# Nanobody variants against a Fusobacterium Panacea domain protein

The target is the antitoxin SocA-like Panacea domain-containing protein from Fusobacterium.

Target sequence: MERILDIAKYLTKKYKDEKKEEIDELKLHKILYFSQKEYIMLINDFLFEEDFEGWYLGSINKLVRKEYKSIKMGKEDISLKDIEKKIIDRVFDRYKDMDSYKLSDLSHKEYSWIKSRIGLKRGEKGNQKLLKEDIKIDAERYKKQLIADKKEELLEI

Starting nanobody, numbered sequentially along the chain: EVQLLESGGGEVQPGGSLRLSCAASGFTISNRAISWYRQAPGKQREWVSVIAFLDITFYAESVKGRFTISRDNAKNTLYLQMSSLRAEDTAVYYCAKPKELVTKSGELYWGQGTLVTVKP

Backbone model:
Amino acid sequence: MERILDIAKYLTKKYKDEKKEEIDELKLHKILYFSQKEYIMLINDFLFEEDFEGWYLGSINKLVRKEYKSIKMGKEDISLKDIEKKIIDRVFDRYKDMDSYKLSDLSHKEYSWIKSRIGLKRGEKGNQKLLKEDIKIDAERYKKQLIADKKEELLEI
Amino acid sequence: EVQLLESGGGEVQPGGSLRLSCAASGFTISNRAISWYRQAPGKQREWVSVIAFLDITFYAESVKGRFTISRDNAKNTLYLQMSSLRAEDTAVYYCAKPKELVTKSGELYWGQGTLVTVKP
Repeated sequence: MERILDIAKYLTKKYKDEKKEEIDELKLHKILYFSQKEYIMLINDFLFEEDFEGWYLGSINKLVRKEYKSIKMGKEDISLKDIEKKIIDRVFDRYKDMDSYKLSDLSHKEYSWIKSRIGLKRGEKGNQKLLKEDIKIDAERYKKQLIADKKEELLEI
Repeated sequence: EVQLLESGGGEVQPGGSLRLSCAASGFTISNRAISWYRQAPGKQREWVSVIAFLDITFYAESVKGRFTISRDNAKNTLYLQMSSLRAEDTAVYYCAKPKELVTKSGELYWGQGTLVTVKP
């Protein structure tokens, strides 16, 4: 299934409609990764089955990379399930205004990316997959962080 | 064994209210994403609402502002408060939970369902 392409097309159109400019590829790939992580965290399910690879500037999906120009030039409206759209929009709104290289830096903190870089020298492109099990670990770490932030908020009373 | 048992369905007039319950056993509801779905006659089952960890909630656009999802952790029970009901809300309502340790998309535990009928 080309699920990740549908989501990429949705995000690209949403970005253009809101920002009146084309989403750069780096930002697109990072929002896709963080959408997958958020969906796992909130729903305990995968948003899509397609895998990421751990490249120098963070996670990428090869199909989205291959189709990026076509995705940007496409004009079709994409229909997503309501729950998917709600969560994708949440992630989009969080990161849409962030600098793309800062997004890359955030992605370098992800356990799944770090593990995919094992055995590579600094700056090597890489081609190892981010394992779904490792992305689940990233989702659990983020959940624990949010819980800790909530506890800190309560203690400041 | 995971079990979900819905109740509270019945007949109601347009504009009326109902509260559905989903008694859960075999897991602790407080830490899990739990959803309501519905299936109208002759239609596919559709998502209605979900409550996730920290009680973060999402609603289908068709029910937003009219339905409220909640849970009582002490009773291990999920609720759906429905108000301003319309004929289009007539359906069998199901609660559902994703399976733990998911490595495959879309696997859910389902309840048996409870019928809500909104008279035309």

All structures here, and the binding outcomes drawn from them, are computed rather than measured.

## 1. Tyr59Glu

As a result of Tyr59Glu in CDR2, predicted affinity increases. The tyrosine only grazes target Lys86, whereas the glutamate forms a backbone hydrogen bond with it. Elsewhere, binder Leu54 gains contact with target Leu146 and binder Leu101 a backbone hydrogen bond to target Lys136, while binder Ser105 loses one to target Glu49. The benefit may therefore be spread across the interface. This variant becomes the template.

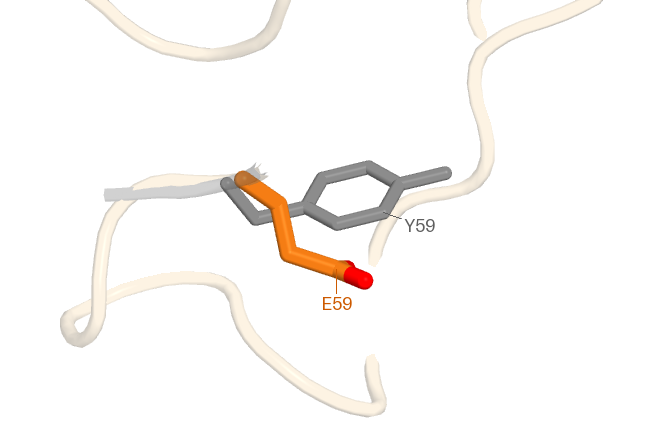
Tyr59Glu, with the old side chain gray and the new one orange; target residues, blue in close-ups, are too distant to appear here. These views use one predicted model apiece and draw its polar contacts as dashes; the text goes by what most predictions agree on, which may be fewer bonds.

## 2. Val50Asp

Under Val50Asp in CDR2, the modelled affinity of this binder moves sharply downward. Valine rests against target Ile43, and with aspartate there is no reliable bound arrangement. A carboxylate here probably has to shed water without finding a polar partner. Val50 stays.

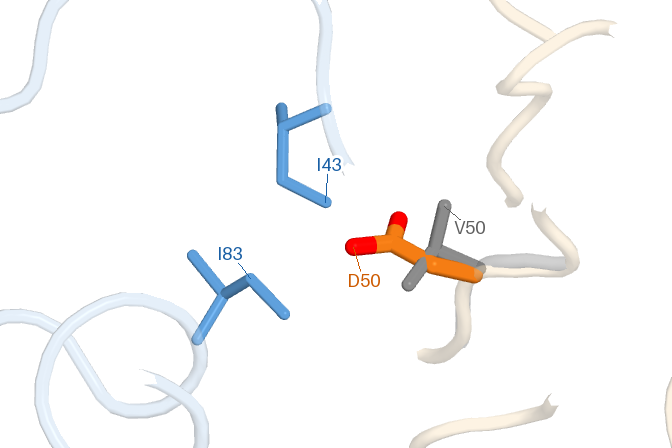
Val50Asp overlaid on the template's pose, with target Ile43 and Ile83.

## 3. Val50Ser

The calculations indicate that Val50Ser strongly disfavors complex formation with the target. Again the binder cannot be placed with confidence. Serine is small and neutral, so charge alone cannot explain both results at this position. The likelier common cause is the loss of a nonpolar surface against target Ile43, and the template keeps its valine.

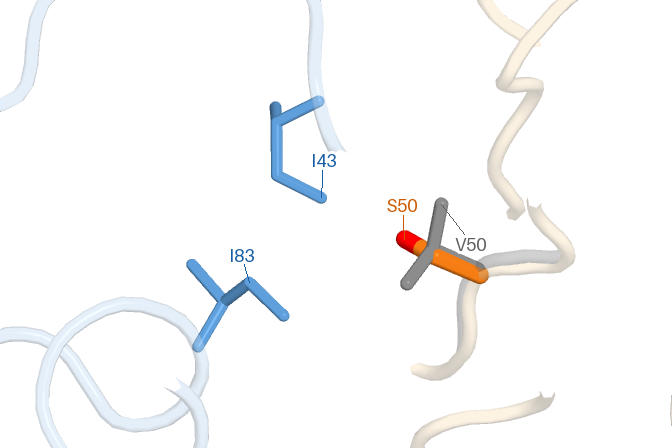
Val50Ser overlaid on the template's pose, beside target Ile43 and Ile83.

## 4. Phe58Thr

As for Phe58Thr in CDR2, the binder is predicted to end up binding far worse. The phenyl ring touches target Leu42, Ile83, Lys86, Ile87 and Arg90, spanning two helical segments. The threonine variant has no dependable pose, presumably because a short, partly polar side chain cannot cover that patch. Phe58 is retained.

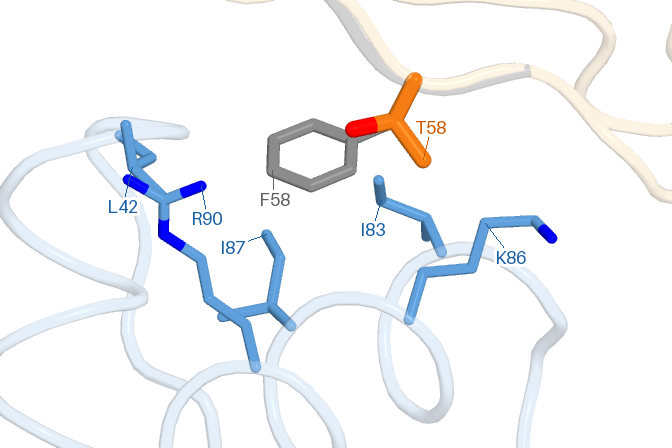
Phe58Thr on the template's pose, among target Leu42, Ile83, Lys86, Ile87 and Arg90.

## 5. Ala33Tyr

As a result of Ala33Tyr in CDR1, computed affinity decreases steeply. The alanine methyl sits against target Ile43, and no convincing complex emerges with tyrosine. Where a methyl already reaches the target, an aromatic ring probably holds the two surfaces apart. The template is unchanged.

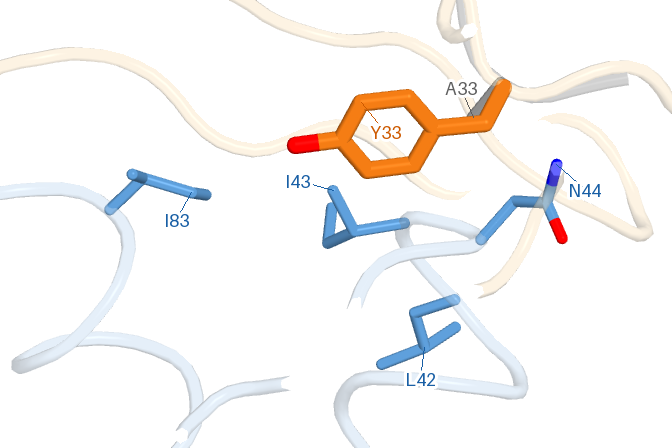
Ala33Tyr on the template's pose, with target Leu42, Ile43, Asn44 and Ile83.

## 6. Ser105Pro

Under Ser105Pro in CDR3, predicted affinity moves upward by a wide margin. In the template, serine only brushes target Asp45, Phe46 and Glu49, while proline settles against Phe46 and Glu49. Proline rings pair well with aromatic side chains and restrict the backbone, and either property could help against this target loop.

CDR2 contacts also shift. Binder Phe53 gains a main-chain hydrogen bond with the backbone of target Leu42, and binder Val50 switches from target Ile43 to Ile83. Binder Leu54 and Phe58 lose target Ile147 and Ile83 respectively, while the binder's framework Trp47 picks up target Lys86. This variant is the new template.

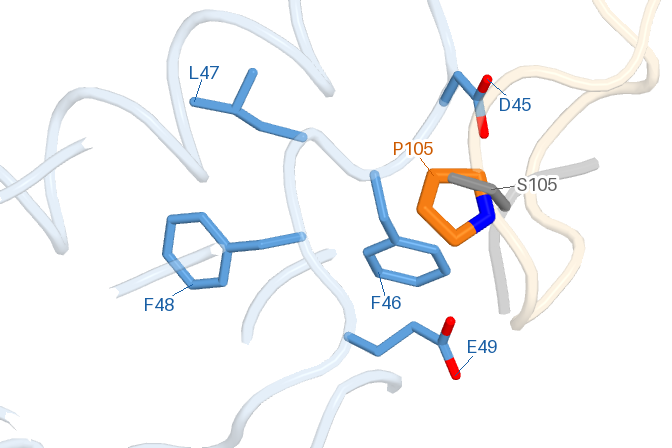
Ser105Pro beside the target stretch from Asp45 to Glu49.

## 7. Leu54Val and Gly106Asn

The calculations indicate that Leu54Val in CDR2 together with Gly106Asn in CDR3 strongly disfavors complex formation. In the template, the leucine contacts target Leu146 and the glycine makes a backbone hydrogen bond to target Asp45. The variant's placement is too uncertain to read contacts from. Valine may lack the reach and asparagine may strain the loop, but this pair alone cannot separate the two. Neither is kept.

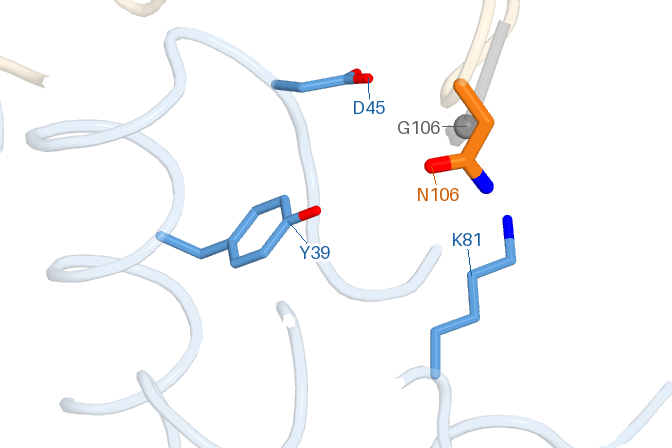
The Gly106Asn substitution of this pair, with target Tyr39, Asp45 and Lys81.

## 8. Val102Ile and Pro105Met

As for Val102Ile with Pro105Met, both in CDR3, the binder ends up binding worse in the model. Valine hardly reaches target Phe46, whereas isoleucine contacts it along with target Asn44, Asp45 and Lys136. Methionine keeps proline's partners and adds target Leu47, Phe48 and a backbone hydrogen bond to Glu49.

Binder Val50 and Leu54 gain packing too, but the hydrogen bonds from binder Phe53 to target Leu42 and from binder Glu100 to target Asn44 disappear, as does the contact of binder Ile56 with target Arg90. A bulkier CDR3 may gain its contacts at the expense of the overall fit. Both substitutions are dropped.

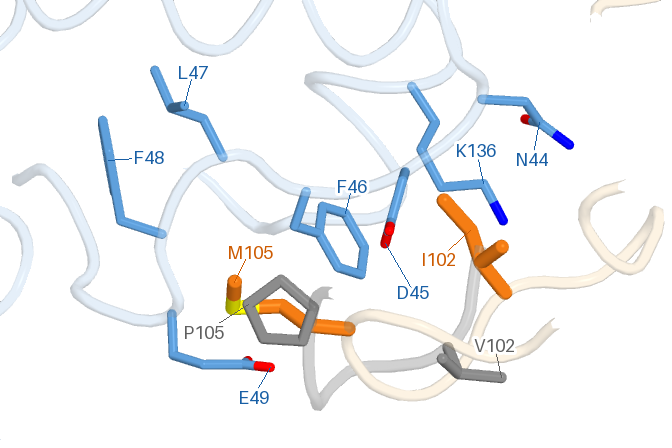
Val102Ile and Pro105Met, with target Asn44 through Glu49 and Lys136.

## 9. Gly106Asn

As a result of Gly106Asn alone, expected affinity decreases. The backbone hydrogen bond to target Asp45 survives, so the contacts do not explain the loss; perhaps the loop needs glycine's conformational freedom. The drop is smaller than in variant 7, suggesting that Leu54Val adds a penalty there. Gly106 stays.

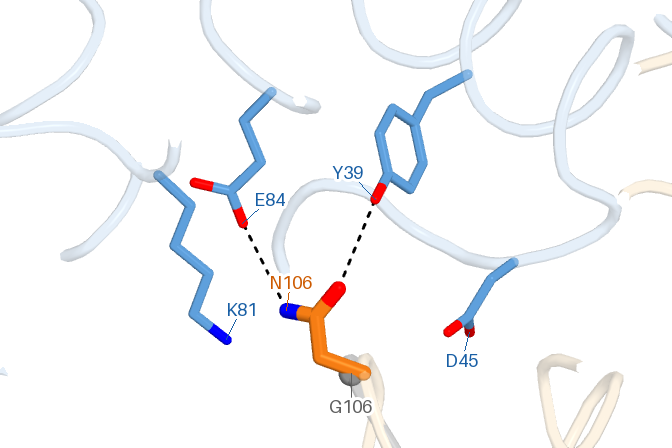
Gly106Asn with target Tyr39, Asp45, Lys81 and Glu84.

## 10. Pro98Met

Under Pro98Met in CDR3, computed affinity moves downward. Proline lies against target Ile43, whereas methionine contacts target Asn44 and Asp45 instead. Binder Val50 regains target Ile43, but binder Phe53 loses its backbone bond with target Leu42 and binder Glu100 its packing against target Asn44. The rigid proline may help position CDR3, and it remains in the template.

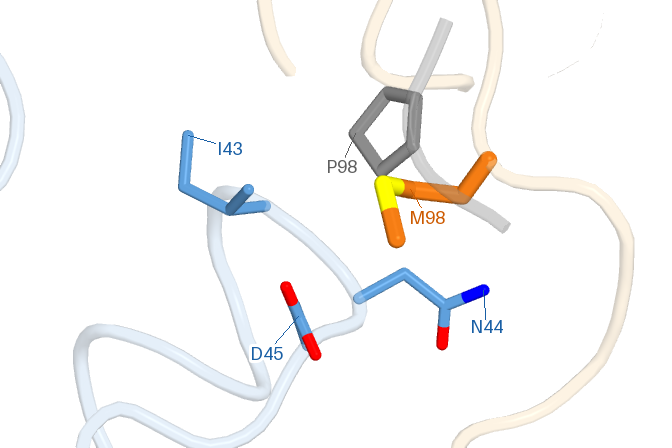
Pro98Met near target Ile43, Asn44 and Asp45.

## 11. Glu100Gly and Val102Gly

The calculations indicate that Glu100Gly with Val102Gly, both in CDR3, favors complex formation. Position 100 gives up a hydrogen bond and packing with target Asn44 and now merely skims Asn44 and Asp45. Position 102 goes from a faint touch on target Phe46 to no lasting contact.

The gain appears in the residue between them: binder Leu101 now lies against target Ile40, Asp45 and Phe46. Flanking glycines plausibly let the loop bend enough to seat that leucine, although neither substitution can be credited separately. Both enter the template.

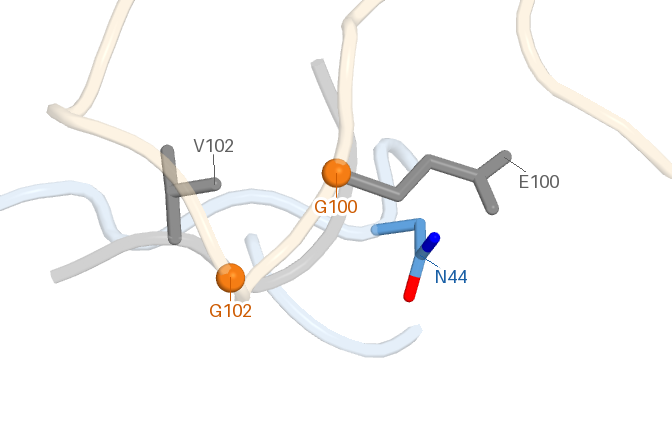
Glu100Gly and Val102Gly, with target Asn44.

## 12. Phe58Gln and Gly100Tyr

As for Phe58Gln with Gly100Tyr, the binder is expected to bind far worse. The template's Phe58 covers target Leu42, Lys86, Ile87 and Arg90, while its Gly100 lightly touches target Asn44 and Asp45. The variant yields no trustworthy pose. Loss of the ring is a reasonable suspect given variant 4, but bulk at position 100 could also contribute. Neither is carried forward.

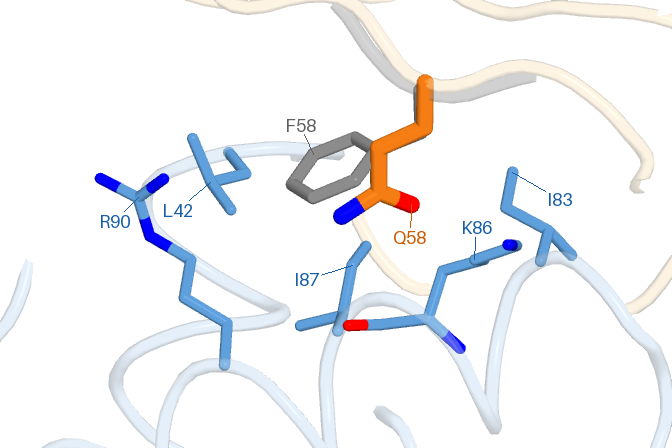
Phe58Gln from this pair, overlaid on the template's pose with target Leu42, Ile83, Lys86, Ile87 and Arg90.

## 13. Glu59Asp

With Glu59Asp, predicted affinity holds. In the current template, the glutamate makes only marginal contact with target Lys86. Aspartate restores the backbone hydrogen bond, but binder Lys64 also comes close to that same target lysine. Repulsion between the positive charges may offset the bond. The template keeps Glu59.

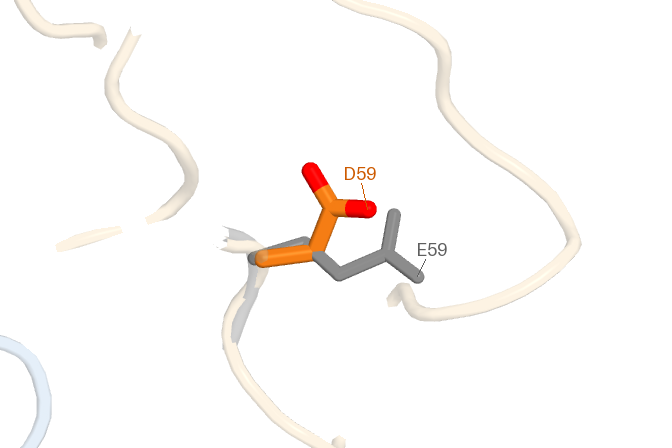
Glu59Asp, with no target residue near enough to draw.

## 14. Ile56Val and Leu101Tyr

Under Ile56Val in CDR2 and Leu101Tyr in CDR3, modelled affinity hardly moves. The shorter valine keeps target Leu42 but loses Arg90. Tyrosine meets the same target residues as leucine: Ile40, Asn44, Asp45, Phe46 and Lys136. Binder Phe53 and Leu54 gain packing with target Leu42 and Ile147 respectively. The site around binder position 101 seems to accept an aromatic ring, though opposing effects could be cancelling. The template stays as it is.

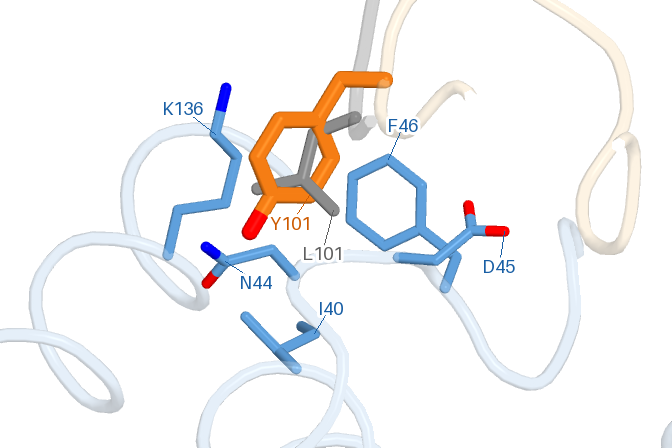
Leu101Tyr from this pair, among target Ile40, Asn44, Asp45, Phe46 and Lys136.

## 15. Ala33Leu

The calculations indicate that Ala33Leu strongly disfavors complex formation. Alanine fits against target Ile43, whereas the leucine variant has no well-defined bound position. Leucine would suit an isoleucine partner chemically, so this result and that of Ala33Tyr point to size as the likely limit. Ala33 is retained.

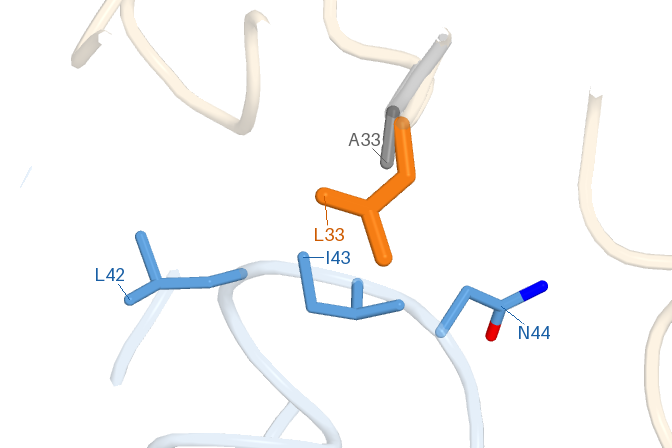
Ala33Leu on the template's pose, with target Leu42, Ile43 and Asn44.

## 16. Glu59Asn

As for Glu59Asn, the binder is predicted to bind about as well as before. Both residues only graze target Lys86. Since glutamate, aspartate and neutral asparagine perform alike, negative charge is probably not what matters here, and the gain in variant 1 may owe more to removing tyrosine. Glu59 stays.

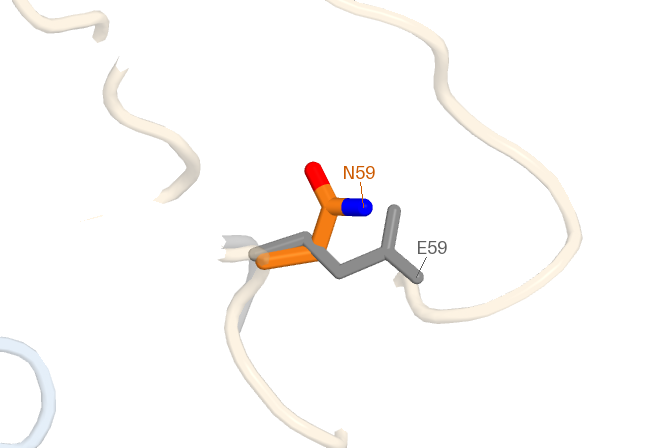
Glu59Asn, with no target residue close enough to be shown.

## 17. Ala52Ile and Glu59Asp

As a result of Ala52Ile with Glu59Asp, both in CDR2, computed affinity decreases greatly. In the template, the alanine sits against target Leu42 and the glutamate brushes target Lys86; the variant cannot be positioned reliably. Glu59Asp alone is neutral on this template, so Ala52Ile is the likely cause, probably by forcing a branched side chain into a tight space. Neither is adopted.

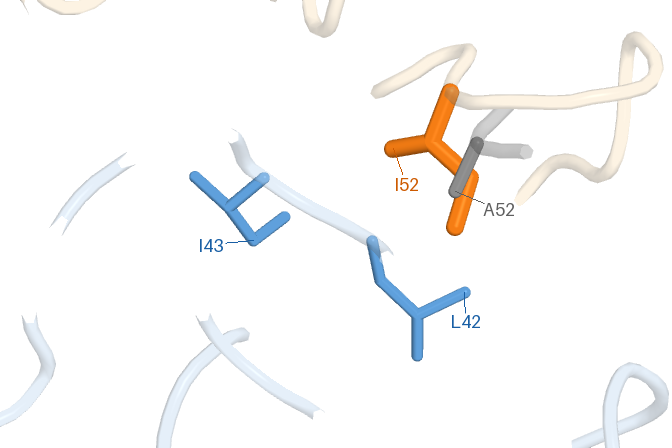
Ala52Ile from this pair, beside target Leu42 and Ile43.

## 18. Gly100Leu

Under Gly100Leu, predicted affinity moves far downward. Glycine skims target Asn44 and Asp45, while leucine finds no consistent partner. Binder Leu101 also loses target Ile40, and the backbone bond between binder Phe53 and target Leu42 disappears. Leucine may distort the loop without offering the hydrogen bond that glutamate makes here in earlier templates. Gly100 stays.

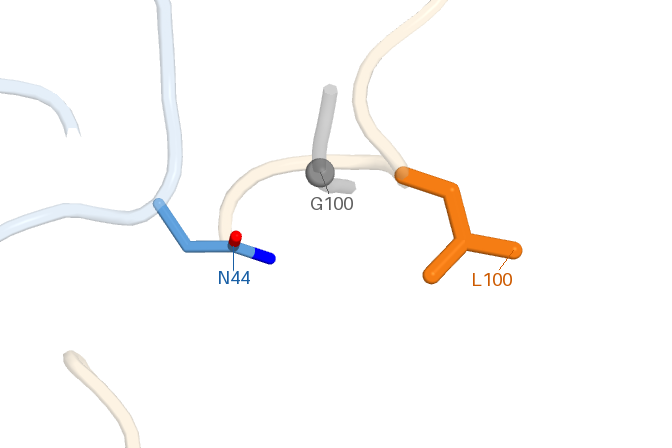
Gly100Leu near target Asn44.

## What this target wants from a binder

The best design is variant 11, which carries Tyr59Glu, Glu100Gly, Val102Gly and Ser105Pro. It is predicted to bind far better than the start, with a confidently modelled interface.

Final sequence: EVQLLESGGGEVQPGGSLRLSCAASGFTISNRAISWYRQAPGKQREWVSVIAFLDITFEAESVKGRFTISRDNAKNTLYLQMSSLRAEDTAVYYCAKPKGLGTKPGELYWGQGTLVTVKP

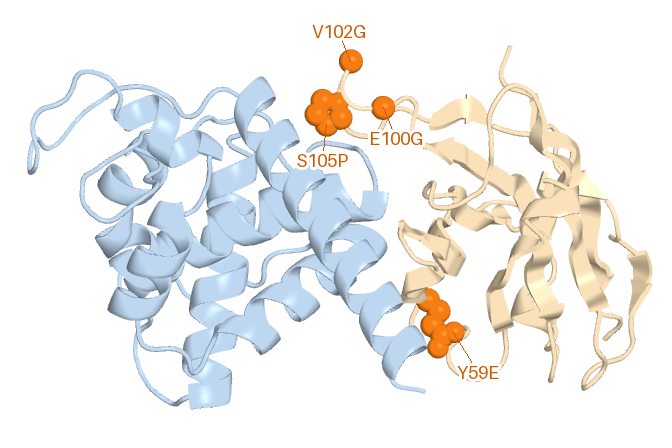
The whole final complex, with the target pale blue, the binder pale orange and the side chains that differ from the start as orange spheres.

The predictions favor a close nonpolar fit over the target's helical Leu42, Ile43, Ile83 and Ile87. On the binder, that means aromatic Phe58, hydrophobic Val50 and small alanines at 33 and 52. Binder Phe53 and Leu54 extend the surface to target Lys143, Leu146 and Ile147, and the backbone bond from binder Phe53 to target Leu42 is lost in several variants predicted to be weaker. From the binder's framework, Trp47 adds packing and Glu61 forms a salt bridge with target Lys86, though neither is varied here.

Around the target loop containing Asn44, Asp45 and Phe46, the predictions favor a CDR3 with prolines at 98 and 105, glycine at 106, and a large side chain at 101, leucine or possibly tyrosine, flanked by glycines. Binder position 59 accepts glutamate, aspartate or asparagine. The predictions argue against polar replacements at binder positions 50 and 58, bulk at 33 and 52, leucine at 100, and trading the CDR3 prolines for longer side chains just to touch more of the target.